# Mutating a nanobody against an aminoglycoside phosphotransferase domain-containing protein

Target, from Actinomycetes: MIHGDAWQGNLVVPRSTDPVLLDLDKVSLGQREWDLVQLAVDYTDFRRITDSQYRDFVDAYGGYDVTRWSGYRVLADIQELRWVGFAIGRTDSGRAAAAEAHHRIACLRGSIPKPWTWTAL

Starting nanobody, numbered sequentially along the chain: QVQLVESGGGSVQAGGSLRLSCAASGSFSNFKAVGWFRQAPGKEREGVAALYIRFDIAYYADSVKGRFTVSLDNAKNTVYLQMNSLKPEDTALYYCAATGGFPFLPPSAGEYDYWGQGTQVTVSA

All structures and binding effects here are computed by a model, not measured.

## F55K

Q: What happens when Phe55, in the nanobody's CDR2 loop, becomes lysine?

A: Predicted binding weakens sharply. Phe55 rests against the target's Asp35, Leu36, Phe57 and Tyr61, whereas the variant cannot be placed reliably. Despite Asp35, this patch is mostly hydrophobic and probably a poor place to bury a charge.

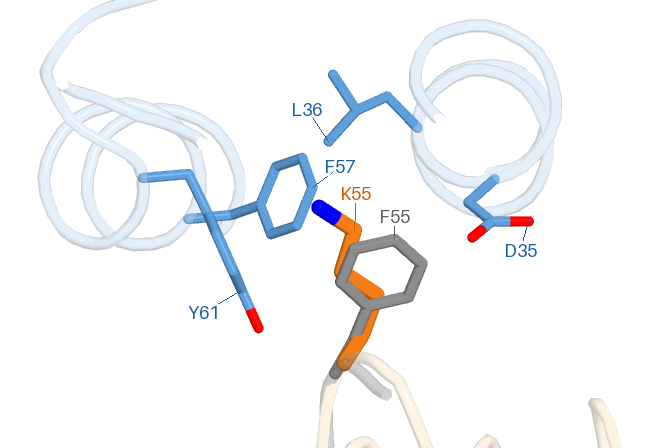
F55K overlaid on the parent's pose, with the old side chain gray, the new one orange, and target Asp35, Leu36, Phe57 and Tyr61 blue. Dashes in these pictures mark polar contacts in a single prediction; the discussion ignores those that don't recur across predictions.

## F28I and F102G

Q: How does the nanobody fare with F28I in CDR1 and F102G in CDR3?

A: It is predicted to bind worse. Phe28 has no consistent target contact, but Phe102 lies against the target's Trp34, Asp35 and Gln38, and its backbone hydrogen-bonds to target Gln79 and Trp83. The variant's position is uncertain. Losing the ring at 102 is a plausible cause, though the two mutations cannot be separated here.

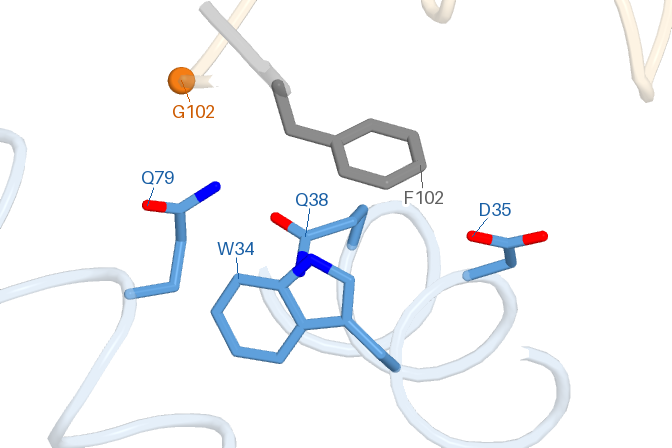
F102G overlaid on the parent's pose, near target Trp34, Asp35, Gln38 and Gln79.

## F102N

Q: What does asparagine do at nanobody position 102?

A: Computed binding goes down, and no dependable binding mode emerges. A small polar amide probably cannot cover the target's Trp34, Asp35 and Gln38 as the phenyl ring does.

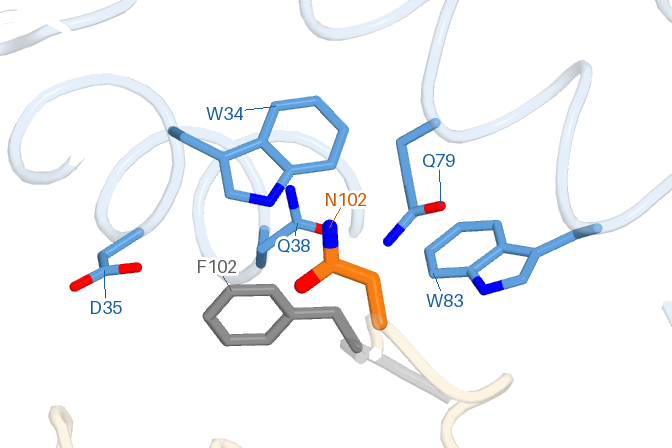
F102N overlaid on the parent's pose, near target Trp34, Asp35, Gln38, Gln79 and Trp83.

## R54N

Q: What follows from replacing Arg54 in CDR2 with asparagine?

A: Predicted binding is about unchanged. The salt bridge to target Asp35 disappears, while the backbone hydrogen bond to target Tyr61 survives. The bridge seems dispensable here, perhaps because the nanobody's Lys32 also pairs with Asp35. The starting design remains the parent sequence.

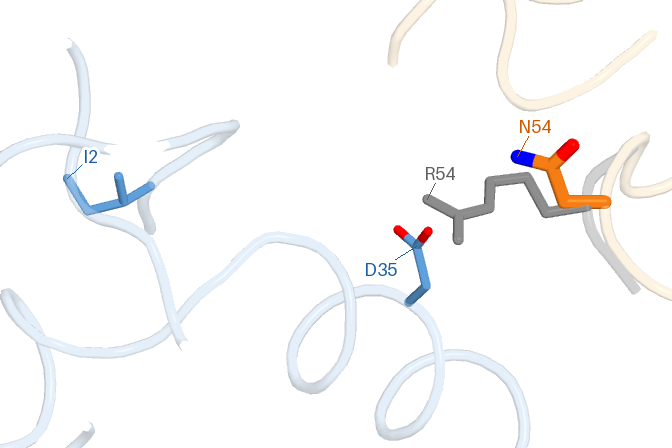
R54N with target Ile2 and Asp35.

## E111D

Q: How does shortening Glu111 in CDR3 to aspartate affect the nanobody?

A: It is far less likely to bind, by the model. Glu111 leans on target Phe86, and the variant finds no convincing fit. Aspartate keeps the charge, so reach may matter, although this contact alone hardly explains so large a drop.

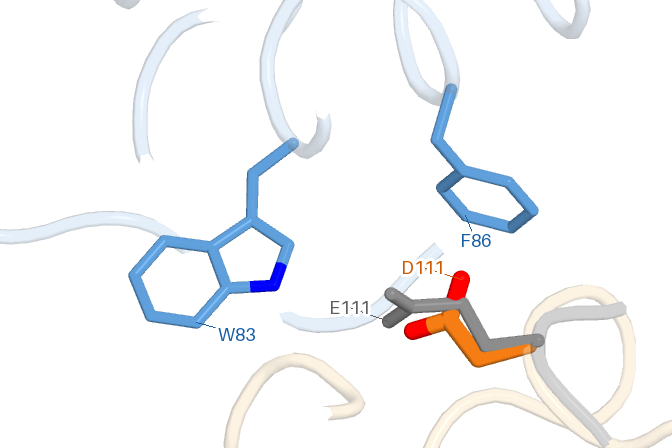
E111D overlaid on the parent's pose, near target Trp83 and Phe86.

## S108A

Q: What is the effect of alanine in place of CDR3's Ser108?

A: The mutation is predicted to weaken binding greatly. Ser108 touches the target's Phe86 and Leu121 and hydrogen-bonds to the Leu121 backbone. Alanine lacks the hydroxyl, and the modelled complex becomes unreliable. That group may help secure this end of the interface or shape the loop.

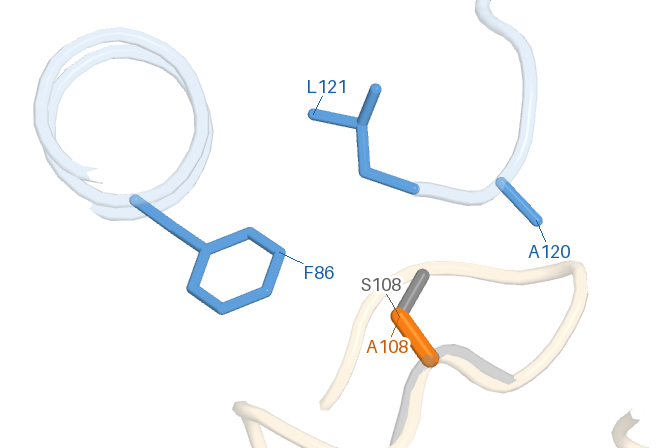
S108A overlaid on the parent's pose, near target Phe86, Ala120 and Leu121.

## F55N

Q: How does asparagine perform at nanobody position 55?

A: Computed binding falls steeply, with no well-defined placement. Asparagine is neutral yet fares poorly, as lysine does, which suggests that the patch formed by target Leu36, Phe57 and Tyr61 disfavors polar groups generally.

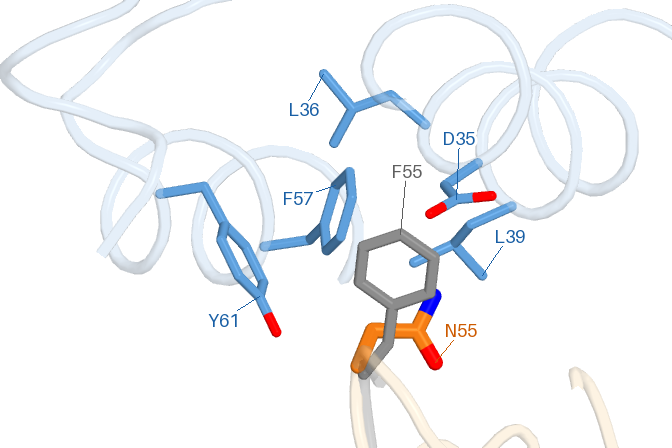
F55N overlaid on the parent's pose, near target Asp35, Leu36, Leu39, Phe57 and Tyr61.

## F55I

Q: And how does isoleucine perform at position 55?

A: This variant is predicted to bind better. Ile55 keeps the contacts with target Asp35, Phe57 and Tyr61, gives up Leu36, and adds a backbone hydrogen bond to Tyr61.

The nanobody also shifts. Its Tyr52 now meets target Gln38, its Ile57 reaches target Val13 and Phe57, and its Lys32 loses the salt bridge to Asp35. A smaller hydrophobic side chain may let CDR2 settle more snugly. F55I is carried into the new parent sequence.

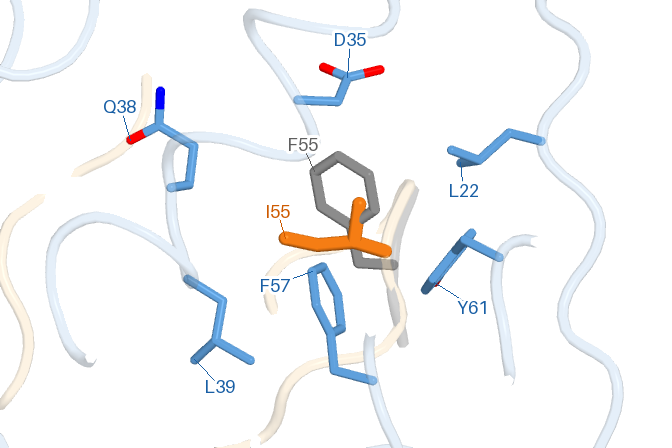
F55I with the old binder overlaid on the new pose, near target Leu22, Asp35, Gln38, Leu39, Phe57 and Tyr61.

## R54I and G110L

Q: What comes of pairing R54I in CDR2 with G110L in CDR3?

A: The pair is predicted to weaken binding severely. In the parent sequence, Arg54 lies against target Asp35 and forms a salt bridge with it, while Gly110 only grazes target Phe86. The variant has no trustworthy orientation. The bridge may matter more now that Lys32's is gone, or leucine may crowd CDR3. Neither mutation can be blamed alone.

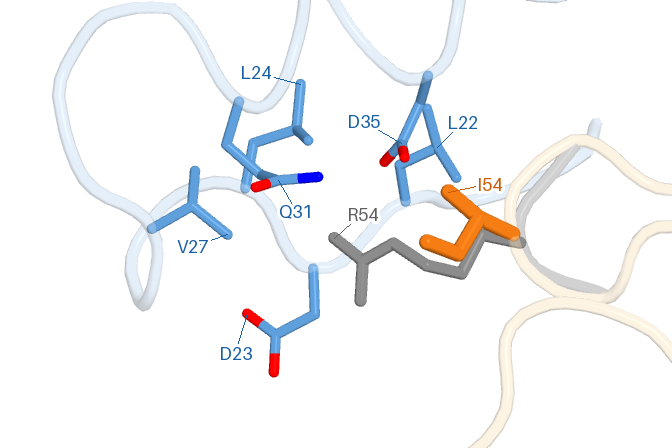
R54I overlaid on the parent's pose, near target Leu22, Asp23, Leu24, Val27, Gln31 and Asp35.

## I57L

Q: What happens when CDR2's Ile57 becomes leucine?

A: By the model, binding is much less likely. Ile57 nestles among the target's Val13, Leu39 and Phe57, but the leucine variant does not settle convincingly. The two side chains match in size and are both hydrophobic, so the position of the branch probably matters.

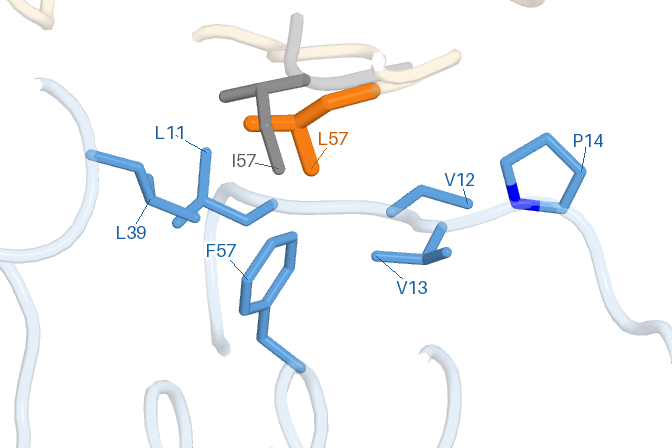
I57L with target Leu11, Val12, Val13, Pro14, Leu39 and Phe57.

## F104Y

Q: How does tyrosine compare with Phe104 in CDR3?

A: Computed binding stays about level. Phe104 sits among the target's Trp7, Phe46, Arg48, Trp83 and Trp118. Tyrosine loses Trp7, keeps the rest and hydrogen-bonds to the Trp118 backbone. The gain and loss may cancel, and the parent sequence keeps phenylalanine.

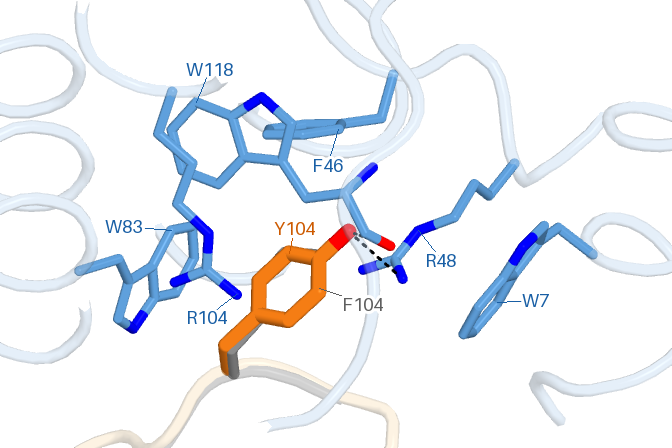
F104Y with target Trp7, Phe46, Arg48, Trp83, Arg104 and Trp118.

## D56I and F104W

Q: What do D56I in CDR2 and F104W in CDR3 do together?

A: They are predicted to strengthen binding. Trp104 makes the same contacts as tyrosine, including the hydrogen bond, and also reaches target Ala120. Asp56 lies against target Pro14 and Val20, whereas Ile56 only brushes target Val12, Pro14 and Tyr61. The nanobody's Ser108 loses contact with target Phe86.

The larger ring may fill its aromatic pocket better, and removing a charge beside nonpolar residues may help, but the credit cannot be divided. Both mutations join F55I in the parent sequence.

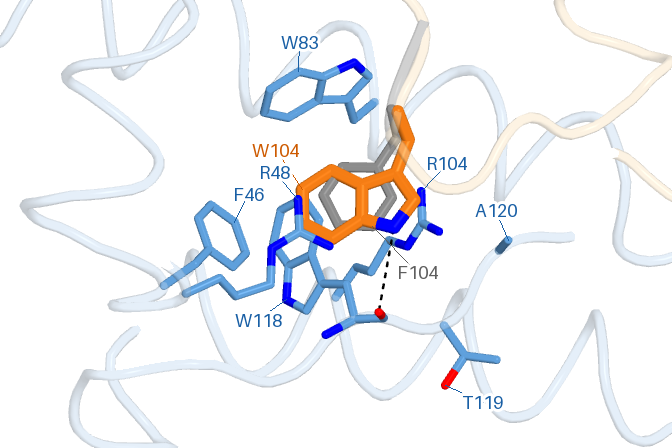
F104W with target Phe46, Arg48, Trp83, Arg104, Trp118, Thr119 and Ala120.

## F102Y

Q: What does tyrosine do at nanobody position 102?

A: Computed binding goes up. Tyr102 retains the packing against target Trp34, Asp35 and Gln38 and the backbone hydrogen bonds to target Gln79 and Trp83. It adds a hydrogen bond to Asp35, the likely source of the gain.

The nanobody's Ser108 loses its hydrogen bond to target Leu121, so that bond alone may not explain the S108A result. F102Y enters the parent sequence.

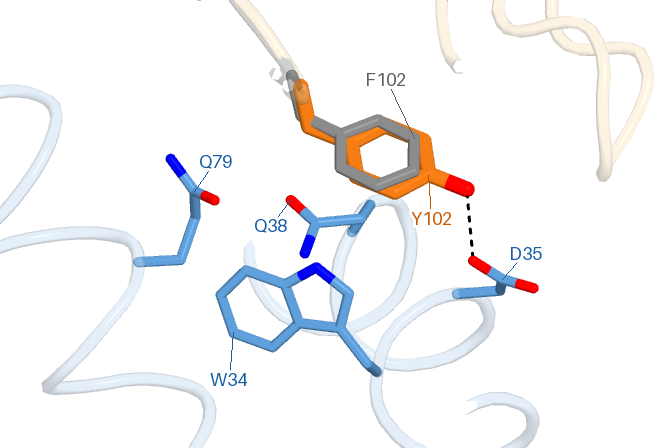
F102Y with target Trp34, Asp35, Gln38 and Gln79.

## L105N

Q: How does the nanobody respond when Leu105 in CDR3 becomes asparagine?

A: It is predicted to bind worse. The backbone hydrogen bond to target Arg48 persists, but packing against target Leu11 is lost and the nanobody moves. Its Arg54 gains contact with target Gln31, and its Tyr59 hydrogen-bonds to target Asp42.

Meanwhile, its Ile57, Ala58 and Tyr59 part from target Val13, Val12 and Asn10, respectively. Leucine's hydrophobic contact probably helps hold CDR2 along this stretch of the target.

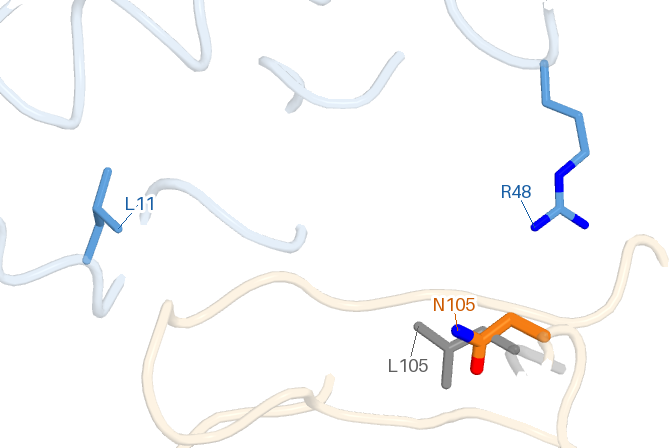
L105N with target Leu11 and Arg48.

## A58I

Q: What is the result of swapping CDR2's Ala58 for isoleucine?

A: The variant is less likely to bind, by the model. Both residues make the same backbone-to-backbone hydrogen bond with target Val12, so the contacts do not explain the decline. The extra bulk gains no new partner.

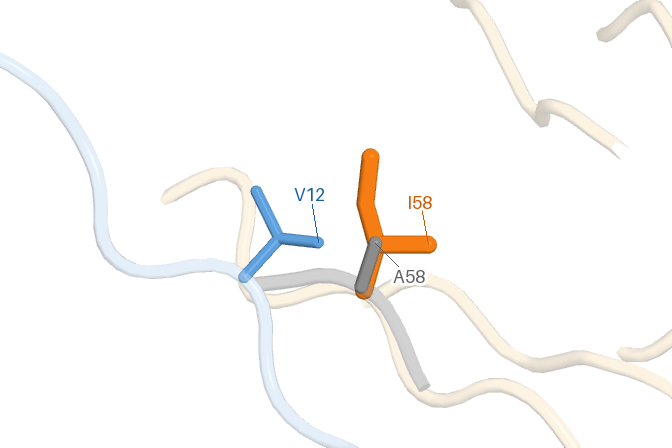
A58I with target Val12.

## Y102R

Q: How does arginine fare in place of the nanobody's Tyr102?

A: Computed binding drops a long way. Arg102 forms a salt bridge with target Asp35 and still touches target Gln38, but the nanobody adopts a different pose. Packing against target Trp34 and the backbone hydrogen bonds to target Gln79 and Trp83 are gone. A charge pair apparently cannot replace the aromatic ring's fit.

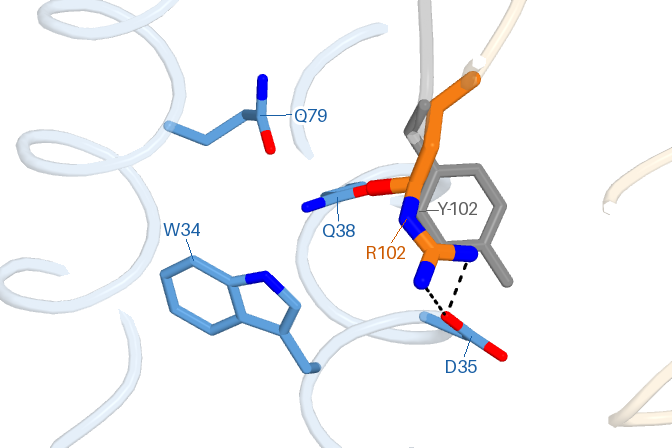
Y102R with target Trp34, Asp35, Gln38 and Gln79.

## The resulting design

The best design carries F55I, D56I, F102Y and F104W. It is predicted to bind far better than the starting nanobody, with a confidently modelled interface.

Final sequence: QVQLVESGGGSVQAGGSLRLSCAASGSFSNFKAVGWFRQAPGKEREGVAALYIRIIIAYYADSVKGRFTVSLDNAKNTVYLQMNSLKPEDTALYYCAATGGYPWLPPSAGEYDYWGQGTQVTVSA

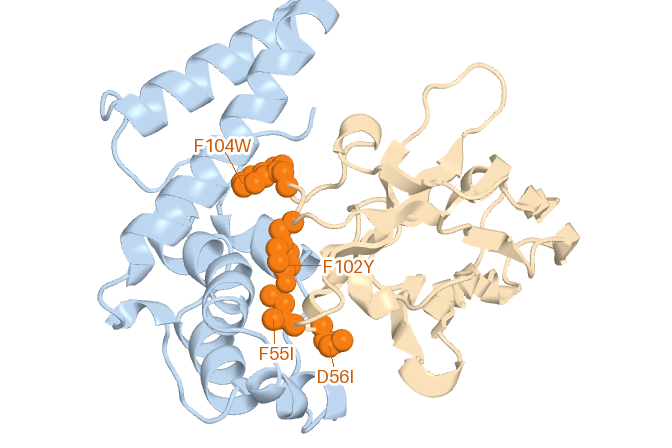
The final complex, with the target pale blue, the nanobody pale orange and the mutated side chains as orange spheres.

## What this target wants

In CDR3, the predictions favor two aromatic anchors. Position 102 suits tyrosine, which covers target Trp34 and Gln38 while hydrogen-bonding to Asp35. Position 104 suits an aromatic ring among target Phe46, Arg48, Trp83 and Trp118, though tryptophan's advantage appears only together with D56I. The model also prefers hydrophobic Leu105 against target Leu11, and Ser108 and Glu111 beside target Phe86.

In CDR2, the predictions favor branched hydrophobic side chains: Ile55 against target Phe57 and Tyr61, and Ile57 against target Val13, Pro14, Leu39 and Phe57. Nanobody Ala58, Tyr59, Tyr60 and Asp62 follow target residues Asn10 to Val12, partly through backbone hydrogen bonds, and alanine is preferred to isoleucine at 58. Arg54 pairs with target Asp35, although asparagine serves about as well in the starting design.

The predictions argue against polar or charged residues at nanobody position 55, giving up the ring at 102, and asparagine at 105. They also counsel care with conservative mutations, since I57L, S108A and E111D each bring a large loss in computed binding.